Researcher: The target is a DUF1844 domain-containing protein from an unclassified Spirochaetota bacterium: MNRIGFNFVSYIMLLYQSGLIALGRIPNPLSTEVDLDIEETKSILDLLEMLKEKTAGNLDDEEIRTLDMVSETLRNGYIEELSKAATENKDRSSNEIDEGDEFEVH

The starting binder is a nanobody, numbered sequentially along its chain: QVQLQESGGGLVQPGGSLRLSCIASGRTSGIFATGWFRQVPGKERTFVSGIRWVFGITYYVNSVKGRFTISRDRAKNTVYLQMNSLKPEDTAVYYCAAYDFLLQEFYWGQGTQVTVSS

Predicted structure:
């Protein structure tokens, strides 16, 4: 039997990879495409928060560190992508003109 | 160690429909996504559609968007590909595939022939 079993840490790492794919940080292994899915990212973050709540007091140190690291990394990526989307909307508004609108140069 | 069994292929006229099924058995823990690839003679397998097991997110190659629908039945460990408005260029051997993230391995079914001819 393969001793790399499915446990809490490996499940959290699966969610981490799902989050990285949803954030467009790594390619989807089936399509090989890199795509951003903000709503899926948010859903994964909500799942991680639910796991923190349901497992409180029942995790060892490695499990706690893994859950916290994955949650923080994905949350920071989520915030980053929300910020990029807001900036892109402003740039798209002004970027439709084909000549030098210098509003973003300043 | 996951085994995939496909069914539902066949001969159909252009504009017709087929539904492919892929039943997964064995060790399915660690499976990140299940999907469909297709292959015509002399070419590489190409991605058609996939579904992630977490939240059931679906994705498609552009040429099948709006015509094909991937879905799942968790209770049966089965993934379906509903193929509507079939065209002759959809003719291929269709393979079910599953990706195990923990082992970083693909598992493949045996393939099922789909033939669309007038």
């Amino acid at each position: 039997m393969n001793r790399i079993g499915f446990n809490f840490v490996s499940y959290i790492m699966l969610l981490y990879q799902s989050g990285l794919i949803a954030l467009g940080r790594i390619p989807n292994p089936l399509s090989t495409e890199v795509d951003l899915d903000i709503e899926e990212t948010k859903s994964i973050l909500d799942l991680l928060e639910m796991l923190k709540e349901k497992t409180a007091g029942n995790l060892d140190d490695e499990e706690i560190r893994t859950l916290d690291m994955v949650s923080e990394t994905l949350r920071n990526g989520y915030i980053e992508e929300l910020s990029k989307a807001a900036t892109e909307n402003k740039d798209r508004s002004s970027n439709e003109i084909d000549e030098g609108d210098e509003f973003e140069v300043h | 160690q996951v085994q995939l069994q496909e069914s539902g292929g066949g001969l159909v006229q252009p504009g017709g429909s087929l539904r492919l099924s892929c039943i997964a058995s064995g060790r399915t823990s660690g499976i990140f996504a299940t999907g469909w690839f297709r292959q015509v003679p002399g070419k590489e397998r190409t991605f058609v559609s996939g579904i992630r097991w977490v939240f059931g997110i679906t994705y498609y190659v552009n040429s099948v968007k709006g015509r094909f629908t991937i879905s799942r039945d968790r209770a049966k460990n089965t993934v379906y590909l509903q193929m509507n408005s079939l065209k002759p260029e959809d003719t291929a051997v269709y393979y079910c595939a599953a990706y195990d993230f923990l082992l970083q391995e693909f598992y493949w079914g045996q393939g099922t022939q789909v033939t669309v001819s007038s």

What does the site look like?

Modeller: The target offers helices bearing Leu14, Gln17, Ile21, Glu40 and Ile44, and loops bearing Phe6, Asn28, Pro29 and Leu30. The binder meets them with its three CDR loops and some framework. All structures and outcomes here come from computation, not from measured affinities.

Researcher: The first round changes the binder's CDR2, with isoleucine in place of Gly50, asparagine in place of Arg52 and tyrosine in place of Phe55, and its CDR3, with tyrosine in place of Phe101. What happens?

Modeller: Predicted binding is much weaker, and no reliable pose emerges. Asparagine cannot replace Arg52's salt bridge to target Glu40, and isoleucine may crowd target Leu30, but the mutations cannot be separated.

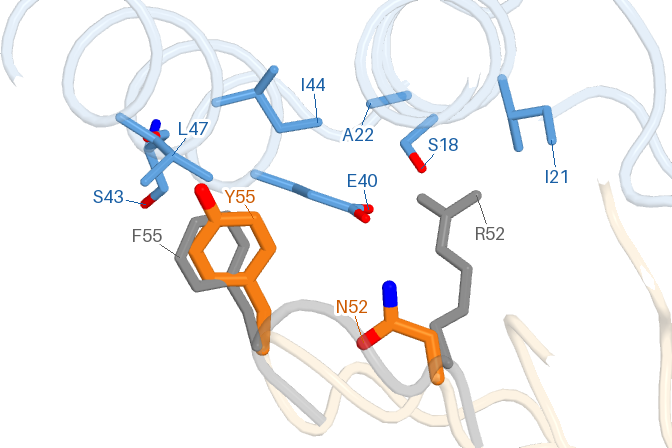
Tyr55 and Asn52, overlaid on the earlier pose near target Glu40 and Ile44, with old side chains gray, new ones orange and target residues blue. These views use one predicted model apiece and draw its polar contacts as dashes; the discussion ignores those that don't recur across predictions.

Researcher: From the starting baseline again: phenylalanine in place of Arg52, tyrosine in place of CDR2's Ile57, methionine in place of Phe101 and isoleucine in place of CDR3's Leu102?

Modeller: Predicted affinity decreases. The pose is too uncertain to explain why, though the charge that pairs with target Glu40 is again gone.

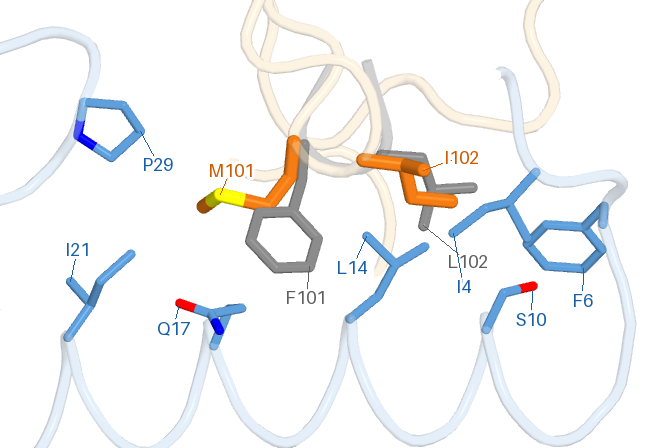
Binder Met101 and Ile102 with target Ser10, Leu14 and Gln17.

Researcher: What about arginine in place of CDR1's Ser29, glutamine in place of Arg52, tyrosine in place of Ile57 and asparagine in place of Phe101?

Modeller: This variant is predicted to bind more weakly. Gln52, Tyr57 and Asn101 all hydrogen-bond to the target, but the salt bridge and the packing against its Ile21 and Leu14 disappear. The new bonds apparently cannot compensate.

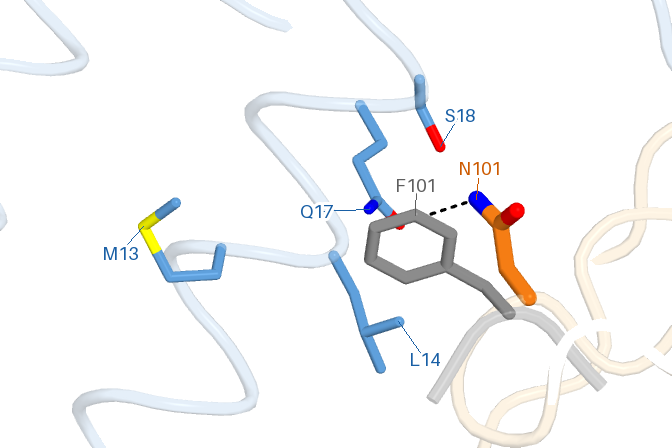
Binder Asn101 with target Leu14 and Gln17.

Researcher: And leucine in place of Phe55, alone?

Modeller: Predicted binding is weaker. The ring lies against target Ser43, Ile44 and Leu47; leucine keeps only Ile44 and picks up Leu15. The binder's Val54 and Leu102 also lose contacts, so the cost may extend beyond this position.

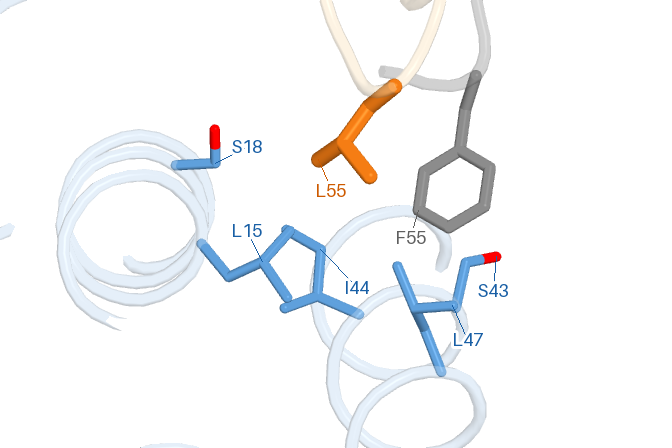
Binder Leu55 with target Leu15, Ile44 and Leu47.

Researcher: Next, arginine in place of CDR1's Phe32 and isoleucine in place of Phe101.

Modeller: Predicted affinity decreases sharply, with no dependable pose. Phe32 covers target Ser18, Ile21 and Pro29, an uncharged patch that probably suits arginine poorly, although Ile101 may contribute.

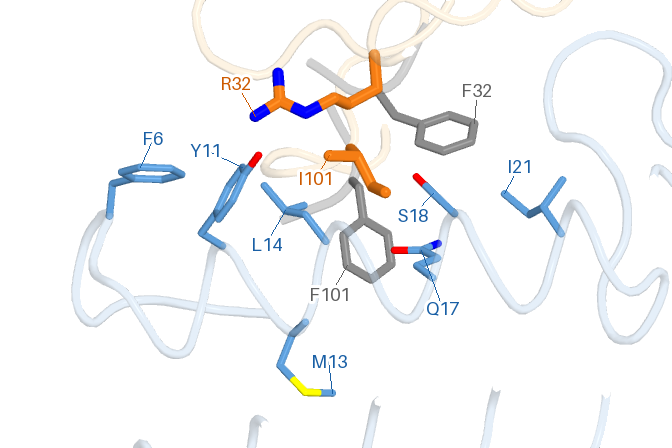
Binder Arg32 and Ile101 with target Leu14, Gln17 and Ile21.

Researcher: Aspartate in place of Ser29, with lysine in place of CDR3's Phe106?

Modeller: Predicted binding is essentially unchanged. Asp29 gains a salt bridge to target Arg3, while Lys106 keeps the ring's contact with target Leu30 but loses Pro29. These may offset each other, or both matter little.

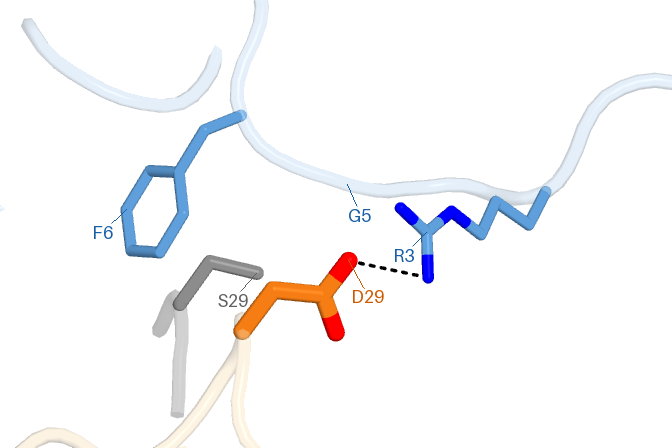
Binder Asp29 with target Arg3 and Phe6.

Researcher: How about leucine in place of Phe32 and methionine in place of Leu102?

Modeller: Predicted binding is much stronger, and this becomes the baseline. Leu32 trades the ring's contacts for target Leu14, while Met102 touches target Ser10 as its predecessor does. A smaller hydrophobe may sit better against the helix, but either mutation could be responsible.

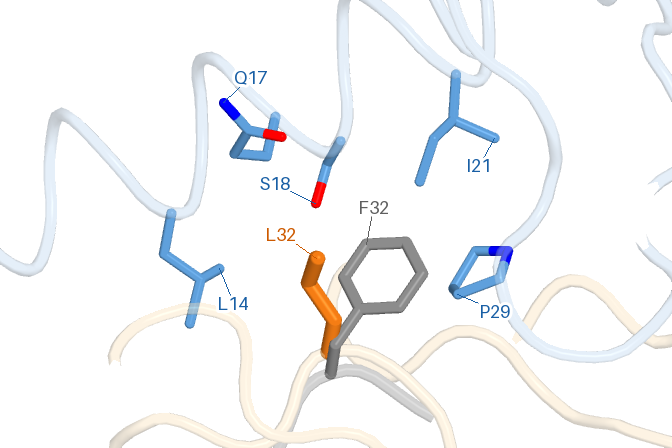
Binder Leu32 with target Leu14, Ser18 and Ile21.

Researcher: Now proline in place of Gly50 and leucine in place of CDR3's Tyr99.

Modeller: The pair is predicted to bind far more weakly, without a trustworthy pose. Proline may distort the backbone near target Leu30, and leucine removes the ring resting on target Pro29.

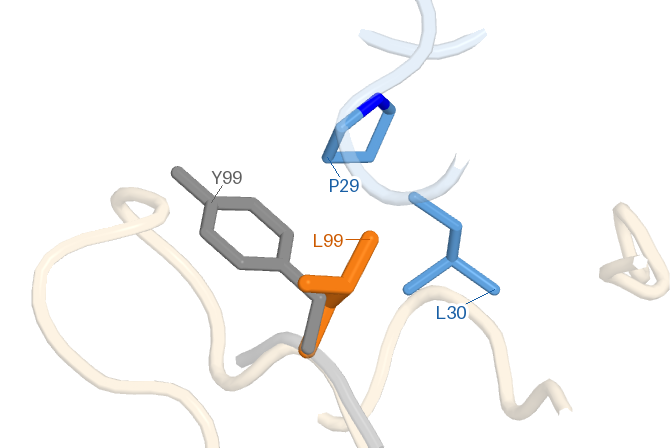
Binder Leu99, overlaid on the earlier pose, with target Pro29 and Leu30.

Researcher: Phenylalanine in place of Ser29?

Modeller: Predicted affinity holds steady. Both side chains touch target Phe6, and the ring finds no additional partner, suggesting a tolerant position.

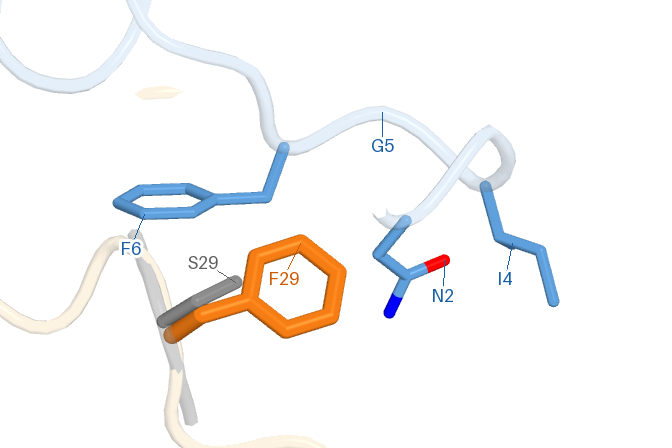
Binder Phe29 with target Ile4 and Phe6.

Researcher: Histidine in place of Ile57, plus tryptophan in place of Tyr99?

Modeller: Predicted binding stays about level. His57 remains against target Glu40 and hydrogen-bonds to Asp37, while Trp99 preserves aromatic packing on target Pro29. Binder Gln104 also bonds to target Gln17, yet the extra bonds bring no evident gain.

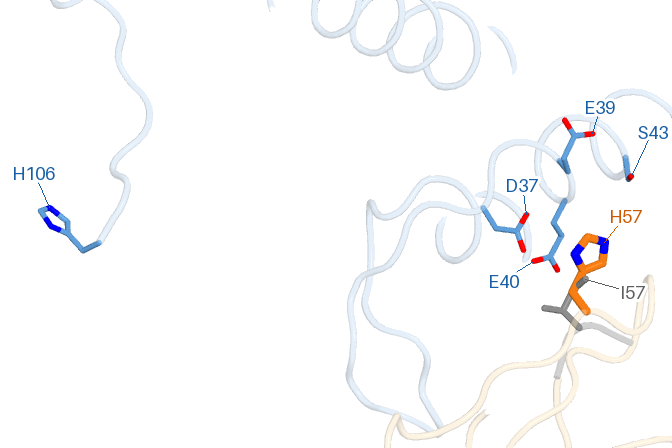
Binder His57 with target Asp37 and Glu40.

Researcher: What does leucine in place of Phe55 do on this baseline?

Modeller: Predicted affinity barely moves, so the baseline stays. Leucine loses target Leu47 but now holds both Ser43 and Ile44, and binder Val54 gains target Ser18. The same mutation's cost evidently depends on its surroundings.

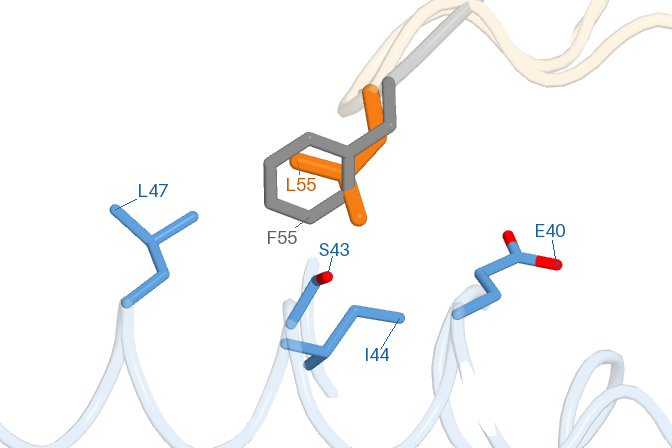
Binder Leu55 with target Ser43, Ile44 and Leu47.

Researcher: Consider histidine in place of CDR1's Arg27, methionine in place of Leu32, arginine in place of CDR2's Tyr59 and leucine in place of Phe101.

Modeller: Predicted binding is far weaker. Arg59 forms a salt bridge with target Asp35 but abandons tyrosine's hydrogen bond to Asn28 and its packing along that loop. His27 loses a bond to the target's Asn2 backbone, Met32 leaves its Leu14, and Leu101 leaves its Met13. Any of these could matter.

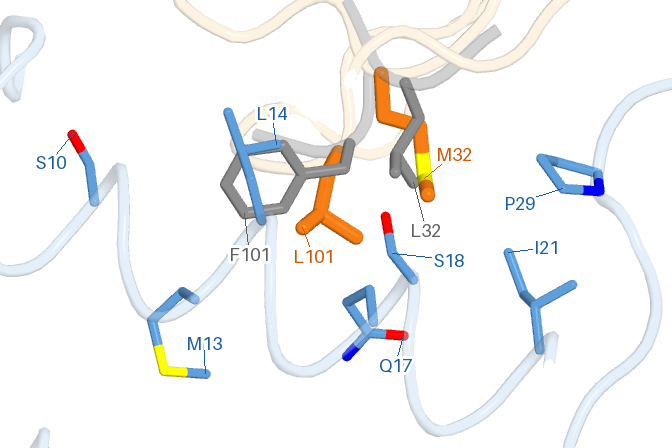
Binder Met32 and Leu101 with target Met13, Leu14 and Ile21.

Researcher: Just aspartate in place of Leu32?

Modeller: Predicted affinity decreases steeply. Aspartate hydrogen-bonds to target Gln17, but the pose shifts and binder Tyr59 loses target Asn28 and Leu30. A charge against the nonpolar target Leu14 is probably costly enough to unsettle distant contacts.

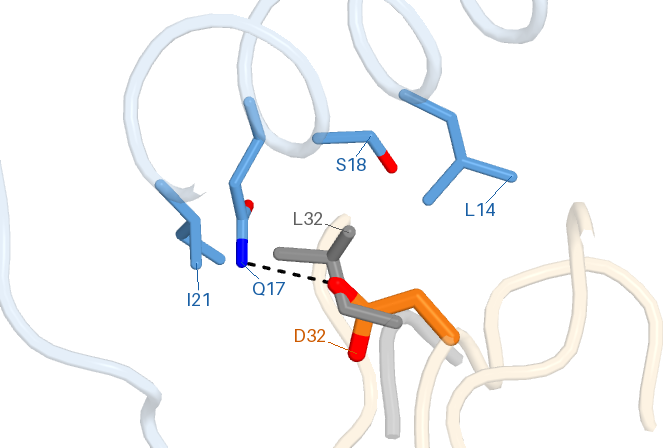
Binder Asp32 with target Leu14 and Gln17.

Researcher: And leucine in place of Phe106?

Modeller: The binder is predicted to bind more tightly, and this mutation carries forward. Leucine only grazes target Leu30, where the ring packs, but binder Leu32 gains target Ile21 and Tyr99 hydrogen-bonds to target Gln17. Less bulk may let other residues settle closer.

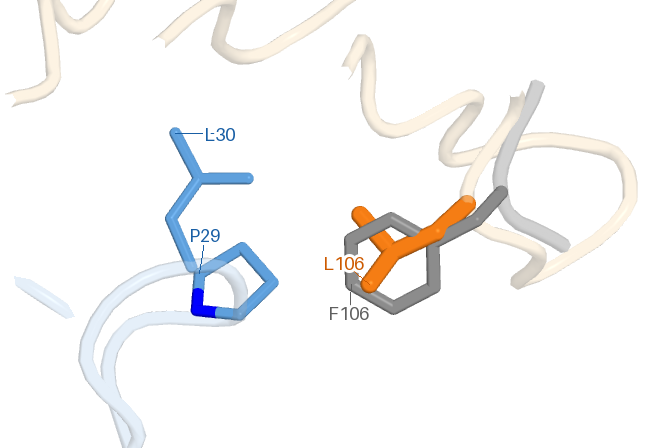
Binder Leu106 with target Pro29 and Leu30.

Researcher: This round has serine in place of CDR1's Gly30, serine in place of CDR2's Trp53, leucine in place of Phe55 and valine in place of Ile57.

Modeller: Predicted affinity increases, and all four join the baseline. Ser30 rests on target Phe6, Leu55 keeps target Ser43 and Ile44, and Val57 keeps target Glu40. Neither residue at 53 makes lasting contact. Binder Val54 gains target Leu14 and Ser18, although Tyr99's hydrogen bond goes. A slimmer CDR2 may fit better, but no single mutation earns the credit.

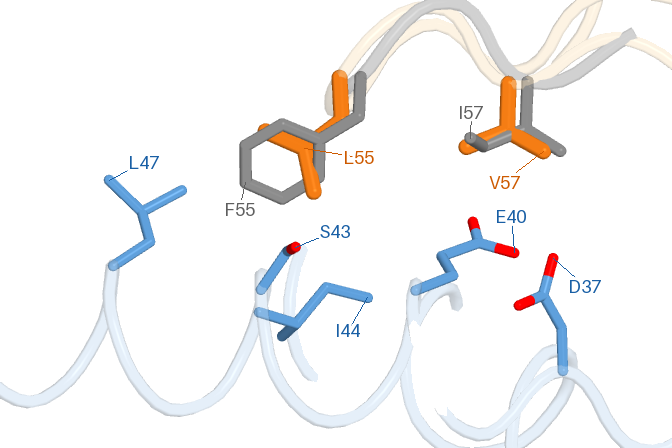
Binder Leu55 and Val57 with target Glu40, Ser43 and Ile44.

Researcher: Threonine in place of Leu32, with tyrosine in place of Phe101?

Modeller: Predicted binding is weaker. The shorter threonine retains target Leu14 but loses Gln17 and Ile21. Tyr101 bonds to the target's Ser10 backbone but leaves its Phe6. Lost hydrophobic contact is a plausible cause.

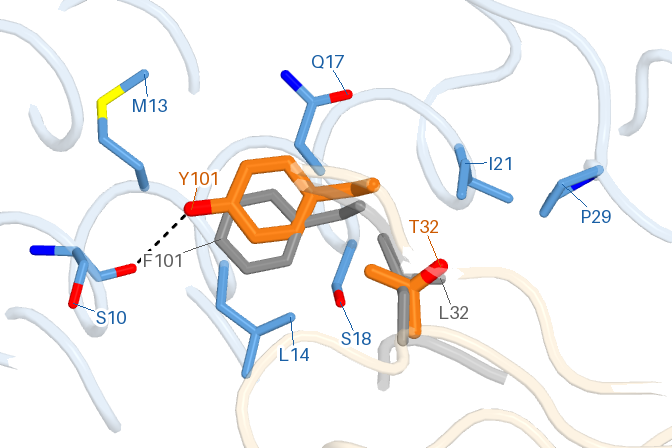
Binder Tyr101 and Thr32 with target Ser10, Leu14 and Ile21.

Researcher: Leucine in place of Phe101 and glycine in place of Leu106?

Modeller: Together they are predicted to bind more weakly. Leu101 gives up target Phe6 and Met13 while gaining Gln17, Gly106 makes no lasting contact, and binder Tyr59 slips off target Leu30. The trimming may leave too little packing.

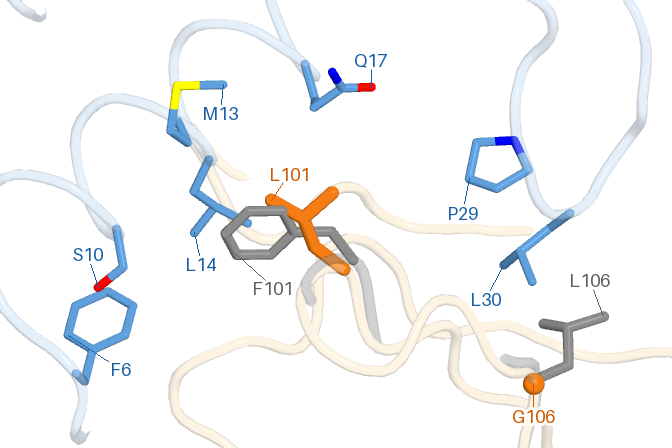
Binder Leu101 and Gly106 with target Phe6, Met13 and Leu30.

Researcher: Leucine in place of Ser29 and isoleucine in place of CDR2's Val54?

Modeller: Predicted affinity is much the same. Leu29 still touches target Phe6, and Ile54 keeps target Leu14 and Leu15 while losing Ser18, a conservative exchange.

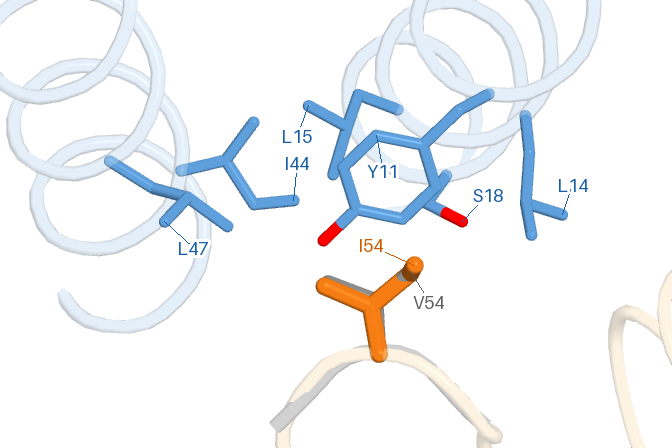
Binder Ile54 with target Leu14, Leu15 and Ser18.

Researcher: What about aspartate in place of Ser29, phenylalanine in place of Leu32, phenylalanine in place of Leu55 and proline in place of Val57?

Modeller: Predicted binding is much weaker. Phe32 gains target Ser18 and Pro29 but loses Leu14, and Phe55 regains target Leu47, so broader contact is no guarantee. Pro57 still touches target Glu40 but may strain CDR2. The contacts leave the cause unsettled.

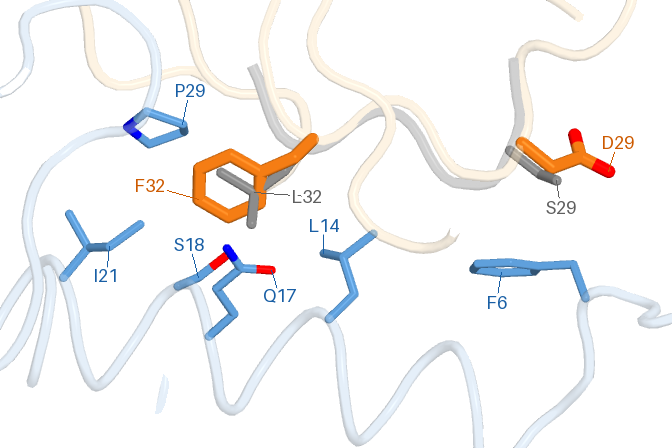
Binder Phe32 and Asp29 with target Phe6, Leu14 and Pro29.

Researcher: Which design is best overall?

Modeller: The baseline carrying Ser30, Leu32, Ser53, Leu55, Val57, Met102 and Leu106, which is predicted to bind far more tightly than the start, with a confidently modelled interface: QVQLQESGGGLVQPGGSLRLSCIASGRTSSILATGWFRQVPGKERTFVSGIRSVLGVTYYVNSVKGRFTISRDRAKNTVYLQMNSLKPEDTAVYYCAAYDFMLQELYWGQGTQVTVSS

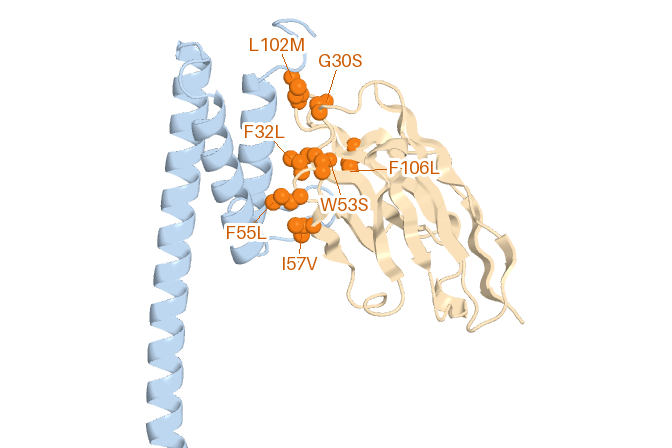
The final complex, with the target pale blue, the binder pale orange and side chains that differ from the start as orange spheres.

Researcher: So what does this target want from a binder?

Modeller: The predictions favor hydrophobic side chains of modest size against its helices: leucine at binder position 32 for target Leu14 and Ile21, valine or isoleucine at 54 for Leu14 and Leu15, and leucine or phenylalanine at 55, depending on context, for Ile44. At 106 they prefer leucine to phenylalanine, while 29 is permissive.

They also favor keeping Arg52 for target Glu40, Phe101 for target Phe6, Met13 and Leu14, Tyr59 for target Asn28, and a small Gly50, though these are only ever changed alongside other positions. An aromatic at 99 covers target Pro29, and the binder's framework Phe37 and Phe47 meet target Leu30. They argue against charge at 32 and against trading nonpolar packing for extra hydrogen bonds.